Changes to a minibinder against a Bacillales glutaredoxin domain-containing protein

The target is a glutaredoxin domain-containing protein from Bacillales.

Target sequence: MKLYTKTICPKCLWVKSELENAGLAADLVNIDHDEEAKQAIVNAGFLSVPVLEADGKMIGDVKEIVSHIELIAQ

Starting binder sequence: SVNAVKALVKSLSPSKQRKAKALMIDLVKTMMAVKGEDDSKVDAMSSDDLIDYMAKNGVLKVARDIIANVDKYAPDSDNN

Structure prediction before any mutation:
Amino acid sequence: MKLYTKTICPKCLWVKSELENAGLAADLVNIDHDEEAKQAIVNAGFLSVPVLEADGKMIGDVKEIVSHIELIAQ
Amino acid sequence: SVNAVKALVKSLSPSKQRKAKALMIDLVKTMMAVKGEDDSKVDAMSSDDLIDYMAKNGVLKVARDIIANVDKYAPDSDNN
Repeated sequence: MKLYTKTICPKCLWVKSELENAGLAADLVNIDHDEEAKQAIVNAGFLSVPVLEADGKMIGDVKEIVSHIELIAQ
Repeated sequence: SVNAVKALVKSLSPSKQRKAKALMIDLVKTMMAVKGEDDSKVDAMSSDDLIDYMAKNGVLKVARDIIANVDKYAPDSDNN
């Protein structure tokens, strides 16, 4: 899994905490320092972070991200 | 501990306390939206109340990180 973040993102910290609590590994990608990654989420229709990429699908709504993490962790 | 985080926010300047509170409010509103809870009273919560809520919901570490790094997380920070 990949988590798209920014340097200044409290919601990203929450999602990261949820992943850690679930024992799930994700690669953190800071879009402030990665123009290709920023363009990838923009092309997928996302205007903000966090964005979770799992199995080639992007999830950009925090509620959906947390729900997805909970489903995997059960 | 919860008390340690409450003491940490009180060690900030008044300006930084307001910035940290604003960041915690925004996050708590997001958490309440995810849970389907009513967020209409969150703007009236004190920093202590916000920290208590975040601790109760298992994210006390996030509260501490916001407070310890408030200058990085300030709402007026201009980045993409």

Every structure and every shift in binding described here is a computed prediction, with no measurement behind it.

Q: The first round changes Ala33 to Trp in helix 2 of the binder. How does this compare with the start?

A: It ranks worse, so the starting design remains the parent sequence, the best so far and the base for further changes. Ala33 only grazes the target's Lys63, and with Trp the binder cannot be placed reliably. The large ring may lack room at this edge of the interface.

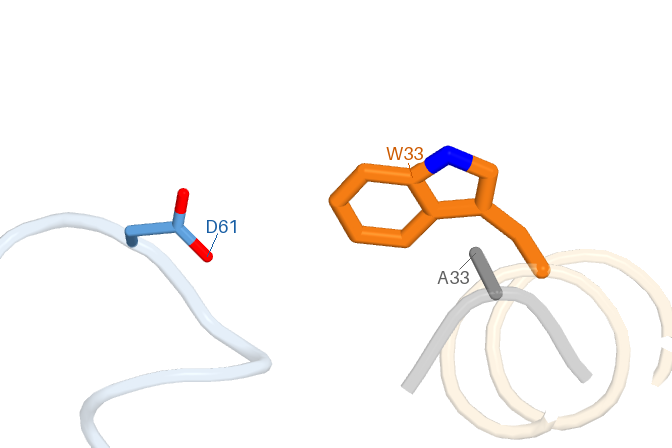
Ala33 to Trp is shown near the target's Asp61, with the old side chain gray, the new one orange and the target residue blue. In every panel, a dashed line is a polar contact in that particular model; the discussion ignores those that don't recur across predictions.

Q: What follows from changing Ser47 to Ala in helix 3?

A: The design scores about level with the parent sequence, which stays. Neither residue holds a stable contact with the target, so the hydroxyl probably adds little to the interface.

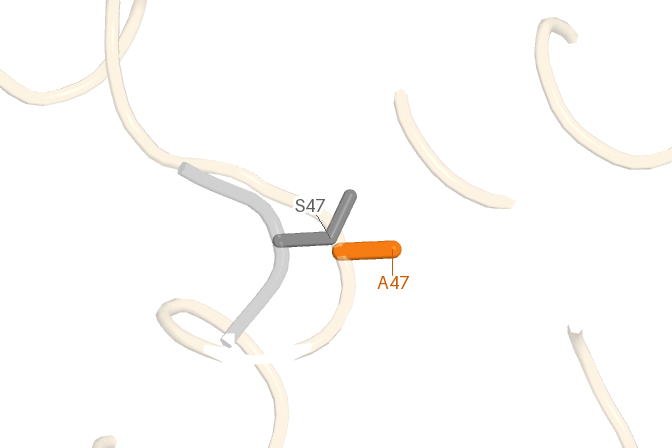
Ser47 to Ala is shown, with no target residue near enough to draw.

Q: Met32 to Lys puts a positive charge on helix 2. What is the predicted effect?

A: It is roughly neutral, and the change is dropped. Neither Met nor Lys engages the target consistently from this position.

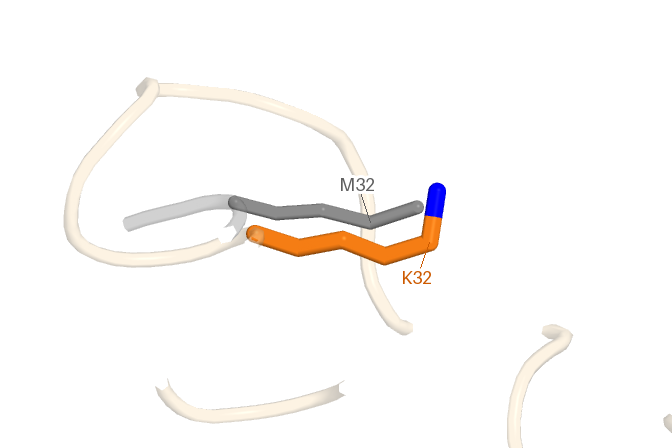
Met32 to Lys is shown, with no target residue in drawing range.

Q: Leu27 to Phe and Val34 to Ile enlarge two side chains on helix 2. How does the pair fare?

A: It scores far below the parent sequence and is discarded. Leu27 rests against the target's Lys11 and Trp14, and Val34 against the target's Trp14, Lys63 and Val66. After the changes, no dependable bound arrangement emerges. Extra bulk may spoil a close fit around Trp14, though neither change can be blamed alone.

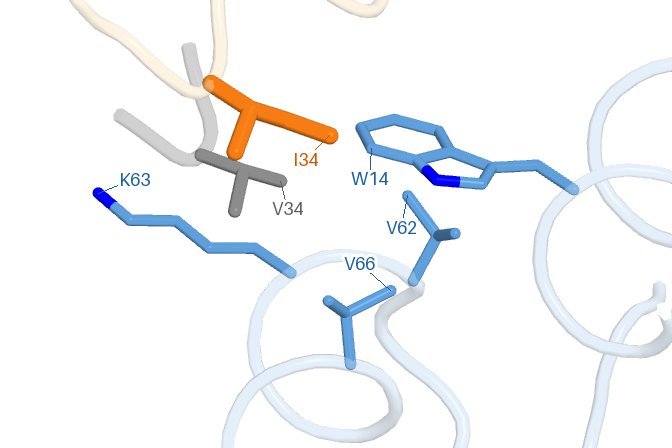
Val34 to Ile is shown with the target's Trp14, Val62, Lys63 and Val66.

Q: What does Val59 to His, in helix 4, do?

A: It is predicted to strengthen binding and enters the parent sequence. Val59 only brushes the target's Trp14 and Ser17, whereas His lies against both and the target's Glu18, hydrogen bonding to each. The longer, polar side chain can donate and accept hydrogen bonds, which probably suits this partly polar patch. Elsewhere, the backbone of the binder's Gly58 gains a hydrogen bond to the target's Asn21, while the binder's Thr30 loses contact with the target's Val62.

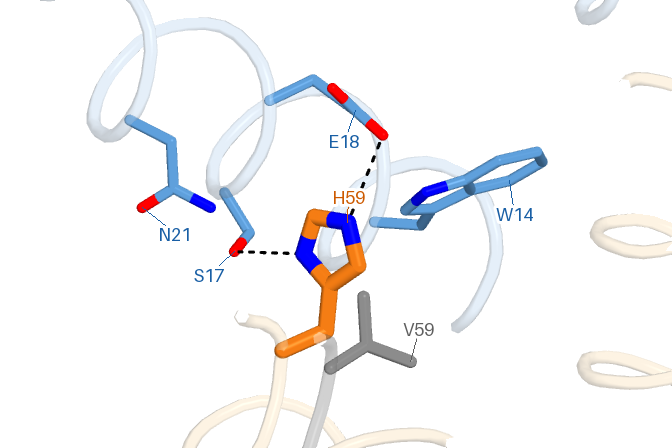
Val59 to His is shown with the target's Trp14, Ser17, Glu18 and Asn21.

Q: This round pairs Met54 to Phe in helix 3 with Ala74 to Gly in a loop. Where does it rank?

A: It ranks better, and both changes are carried forward. Neither position has a lasting target contact before or after. The binder's Asp65 now meets the target's Leu13, and the binder's Thr30 leaves the target's Trp14. These shifts do not clearly explain the gain, and the credit cannot be assigned to either change.

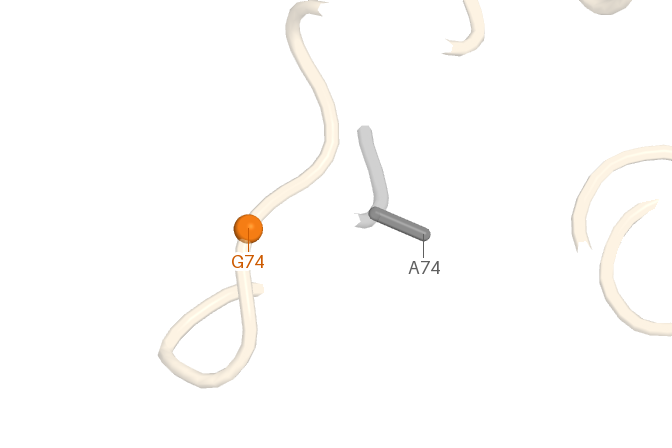
Ala74 to Gly is shown with the old binder laid onto the new pose and no target residue close enough to draw.

Q: How does the design respond to Val34 to Met in helix 2?

A: The change is expected to hurt, so Val stays. Met touches the same target residues, Trp14, Lys63 and Val66. The binder's Thr30 regains contact with Trp14, but the binder's His59 loses its hydrogen bond to that residue. The longer side chain may shift how the binder sits around the ring.

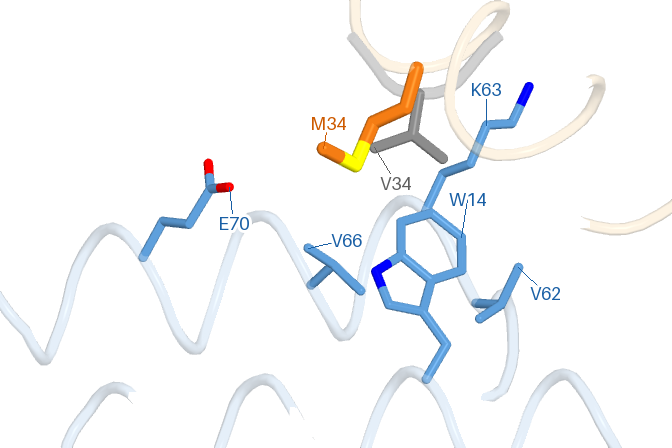
Val34 to Met is shown among the target's Trp14, Val62, Lys63, Val66 and Glu70.

Q: Leu23 to His brings a polar ring into helix 2. What happens?

A: Predicted binding is about the same, and Leu is retained. Both side chains make only glancing contact with the target's Pro10, which may be why the swap matters little.

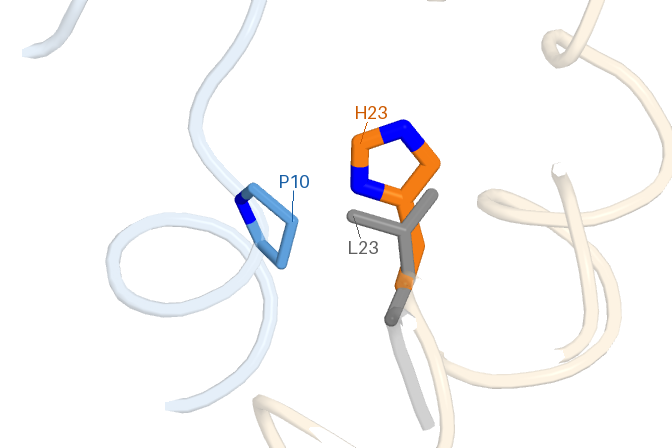
Leu23 to His is shown beside the target's Pro10.

Q: What comes of Val2 to Ile in helix 1?

A: The ranking hardly moves, and the parent sequence stands. With or without the extra carbon, this residue has no regular contact with the target.

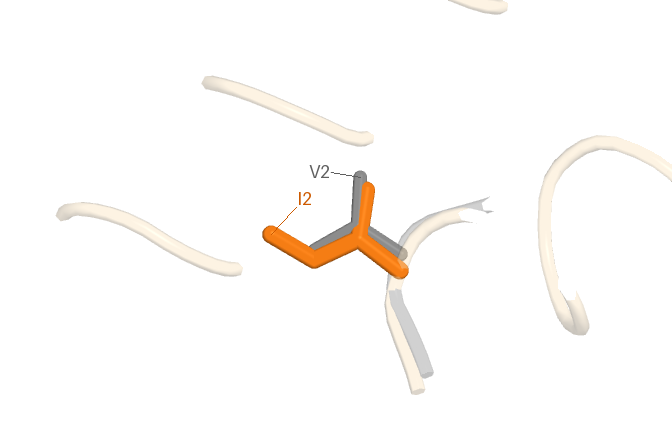
Val2 to Ile is shown, with no target residue close enough to include.

Q: The binder's Val62, in helix 4, changes to Trp. How does it score?

A: It scores far below the parent sequence and is set aside. Val62 sits against the target's Leu13, a pairing of aliphatic side chains. With Trp, the binder's position on the target becomes uncertain, suggesting that the space cannot take so large a ring.

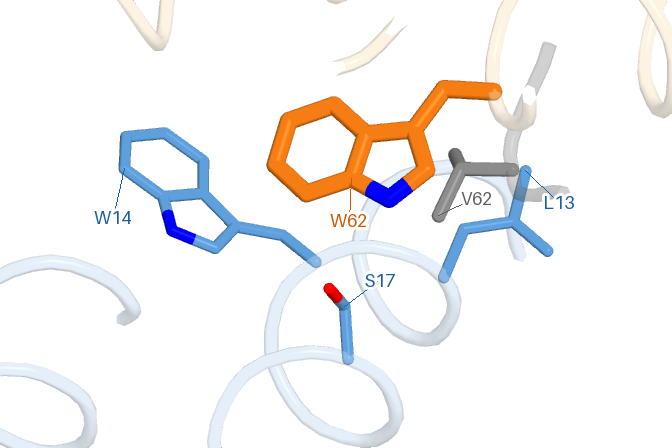
Val62 to Trp is shown with the target's Leu13, Trp14 and Ser17.

Q: Leu27 to Ser and Val34 to Ala shorten two side chains on helix 2. What is their joint effect?

A: The predicted effect is strongly negative, and neither is kept. In the parent sequence, Leu27 covers the target's Pro10, Lys11 and Trp14, and Val34 the target's Trp14, Lys63 and Val66. The variant yields no trustworthy model of the complex. Lost hydrophobic packing is a likely cause, although the round does not separate the two changes.

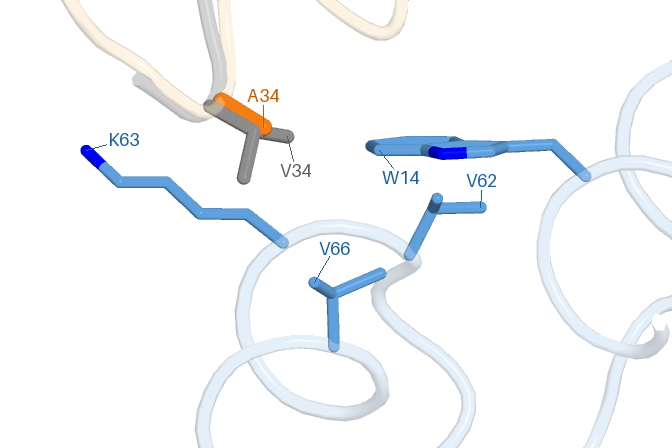
Val34 to Ala is shown with the target's Trp14, Val62, Lys63 and Val66.

Q: His59 to Val restores the starting residue in helix 4. How does it compare now?

A: It is predicted to weaken binding, so His remains. His59 packs against and hydrogen bonds to the target's Trp14, Ser17 and Glu18, while Val reaches only Ser17 and has no side-chain group for hydrogen bonding. This supports the inference that His is useful for both its reach and its polarity.

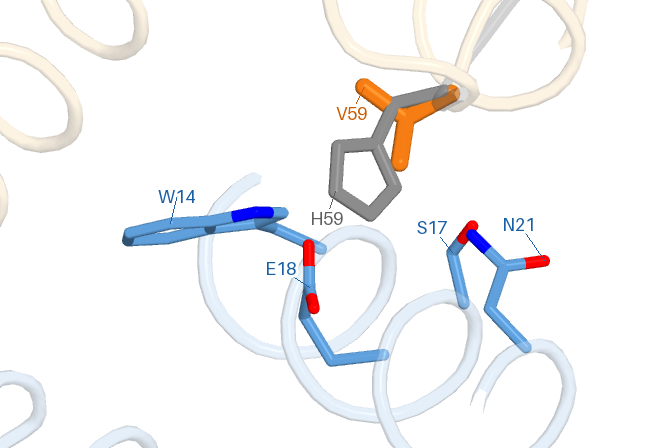
His59 to Val is shown with the target's Trp14, Ser17, Glu18 and Asn21.

Q: What is expected of Asn69 to Glu, farther along helix 4?

A: It is expected to help and joins the parent sequence. Asn69 scarcely reaches the target's Ile8, but Glu lies against that residue and hydrogen bonds to its backbone. The extra carbon probably brings the carboxylate within reach of a backbone NH. The binder also gains contacts from Leu23 to the target's Pro10 and from Tyr73 to the target's Thr7. It gives up those from Val34 to the target's Val66 and from Tyr73 to Pro10, along with the hydrogen bond from His59 to the target's Trp14.

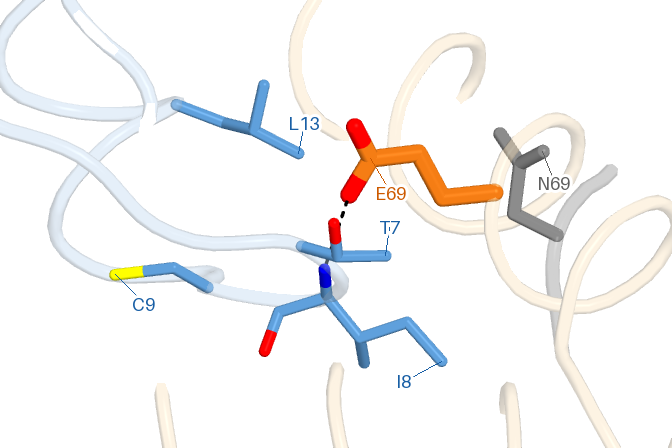
Asn69 to Glu is shown with the target's Thr7, Ile8, Cys9 and Leu13.

Q: Tyr73 to Arg trades an aromatic side chain in helix 4 for a charged one. Where does that leave the design?

A: It ranks about the same, and Tyr stays. Both residues lean on the target's Thr7 and Ile8, so the long arm of Arg seems able to stand in for the ring.

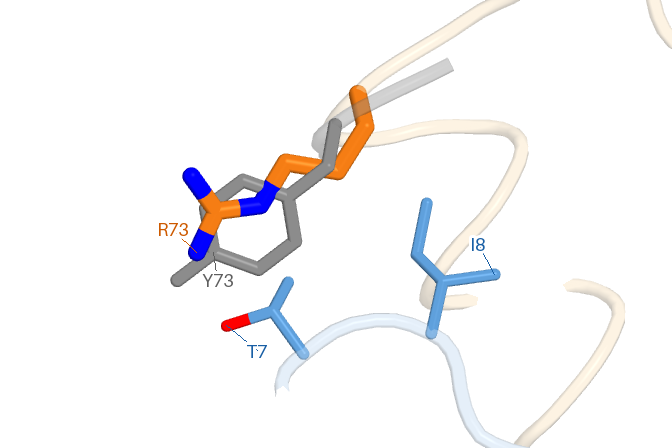
Tyr73 to Arg is shown beside the target's Thr7 and Ile8.

Q: Val62 to Leu and Asp65 to Met come together in the binder's helix 4. What is the result?

A: The pair is predicted to weaken binding greatly and is dropped. Leu62 keeps the contacts of Val with the target's Leu13 and Trp14, and Met65 adds the target's Lys16 to the Leu13 contact that Asp makes. However, the binder's Gly58 loses its backbone hydrogen bond to the target's Asn21, and the binder's His59 loses its packing with the target's Trp14 and its hydrogen bond to the target's Ser17. One or both larger side chains may push the start of helix 4 out of place.

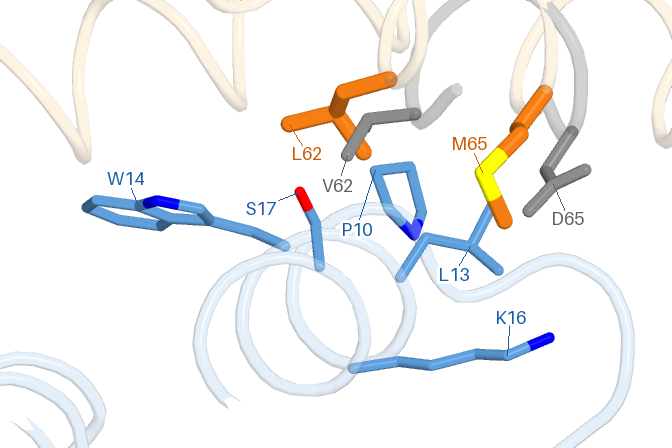
Val62 to Leu and Asp65 to Met are shown with the target's Pro10, Leu13, Trp14, Lys16 and Ser17.

Q: How does Val34 to Asp in helix 2 fare alongside Gly74 to Met in a loop?

A: Together they are about neutral, and the parent sequence is unchanged. Asp34 touches the target's Trp14 and Lys63 as Val does, while Met74 loses the faint contact of Gly with the target's Ile8. The short Asp side chain may fit because it is close to Val in size and lies near a positive Lys, though no salt bridge appears and the two changes could offset each other.

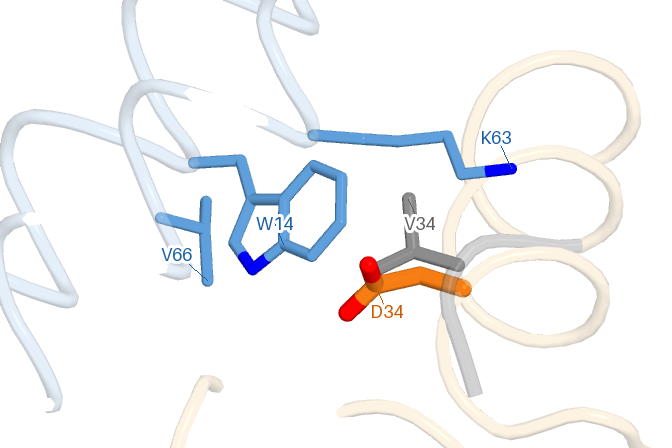
Val34 to Asp is shown with the target's Trp14, Lys63 and Val66.

Q: What effect does Leu23 to Val have in helix 2?

A: The design ranks far worse, and Leu is kept. Both residues contact the target's Pro10, but with Val the binder's Val62 loses the target's Trp14 and the binder's Ile66 loses Pro10. Val is shorter, branches next to the backbone and favors helices less than Leu, so it may alter how helices 2 and 4 sit together. His, tolerated here in an earlier parent sequence, branches farther out, as Leu does.

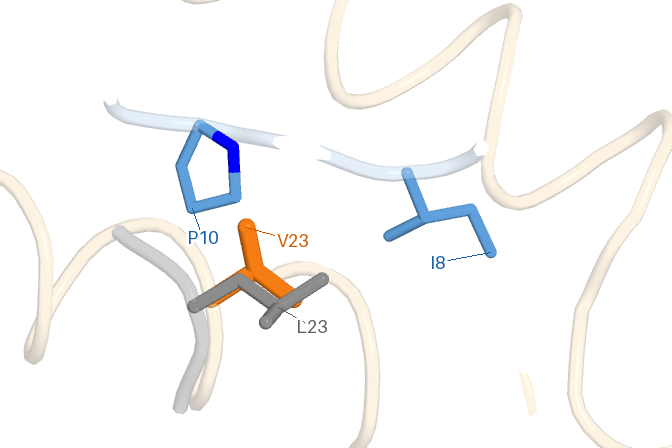
Leu23 to Val is shown with the target's Ile8 and Pro10.

The best design overall carries Met54 to Phe, Val59 to His, Asn69 to Glu and Ala74 to Gly. It ranks far better than the start, and its interface is predicted with confidence.

Final binder sequence: SVNAVKALVKSLSPSKQRKAKALMIDLVKTMMAVKGEDDSKVDAMSSDDLIDYFAKNGHLKVARDIIAEVDKYGPDSDNN

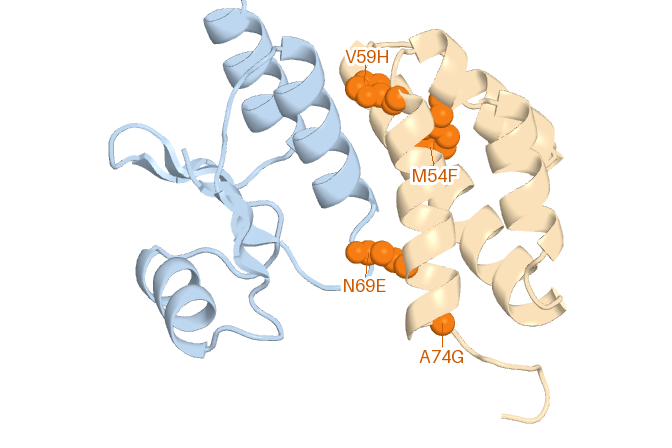
The whole final complex is shown with the target pale blue, the binder pale orange and the side chains that differ from the start as orange spheres.

The predictions favor a binder whose helices 2 and 4 fit closely around the target's Pro10, Leu13 and Trp14. The binder's Leu23, Leu27, Met31, Val34, Val62 and Ile66 supply that mostly hydrophobic surface. Position 23 seems to need more reach than Val offers, position 62 does best with Val among the residues tried, and position 34 appears to suit a compact side chain, with Asp tolerated in a paired change.

Around this core, the predictions favor polar side chains long enough to meet their partners. The binder's His59 hydrogen bonds to the target's Ser17 and Glu18, and its Glu69 to the backbone of the target's Ile8. The modelled interface also joins the binder's Lys61 to the target's Glu20 by a salt bridge, its Gly58 backbone to the target's Asn21 by a hydrogen bond, and its Asp65 to the target's Leu13 by packing. At binder position 73, either Tyr or Arg covers the target's Thr7 and Ile8.

The predictions disfavor Trp at binder position 33 or 62, Met at 34, Val at 23, enlarging or shrinking 27 and 34 together, and combining Leu62 with Met65. A side chain that keeps its own contacts can still lower predicted binding, apparently by unsettling the packing and hydrogen bonds of other interface residues.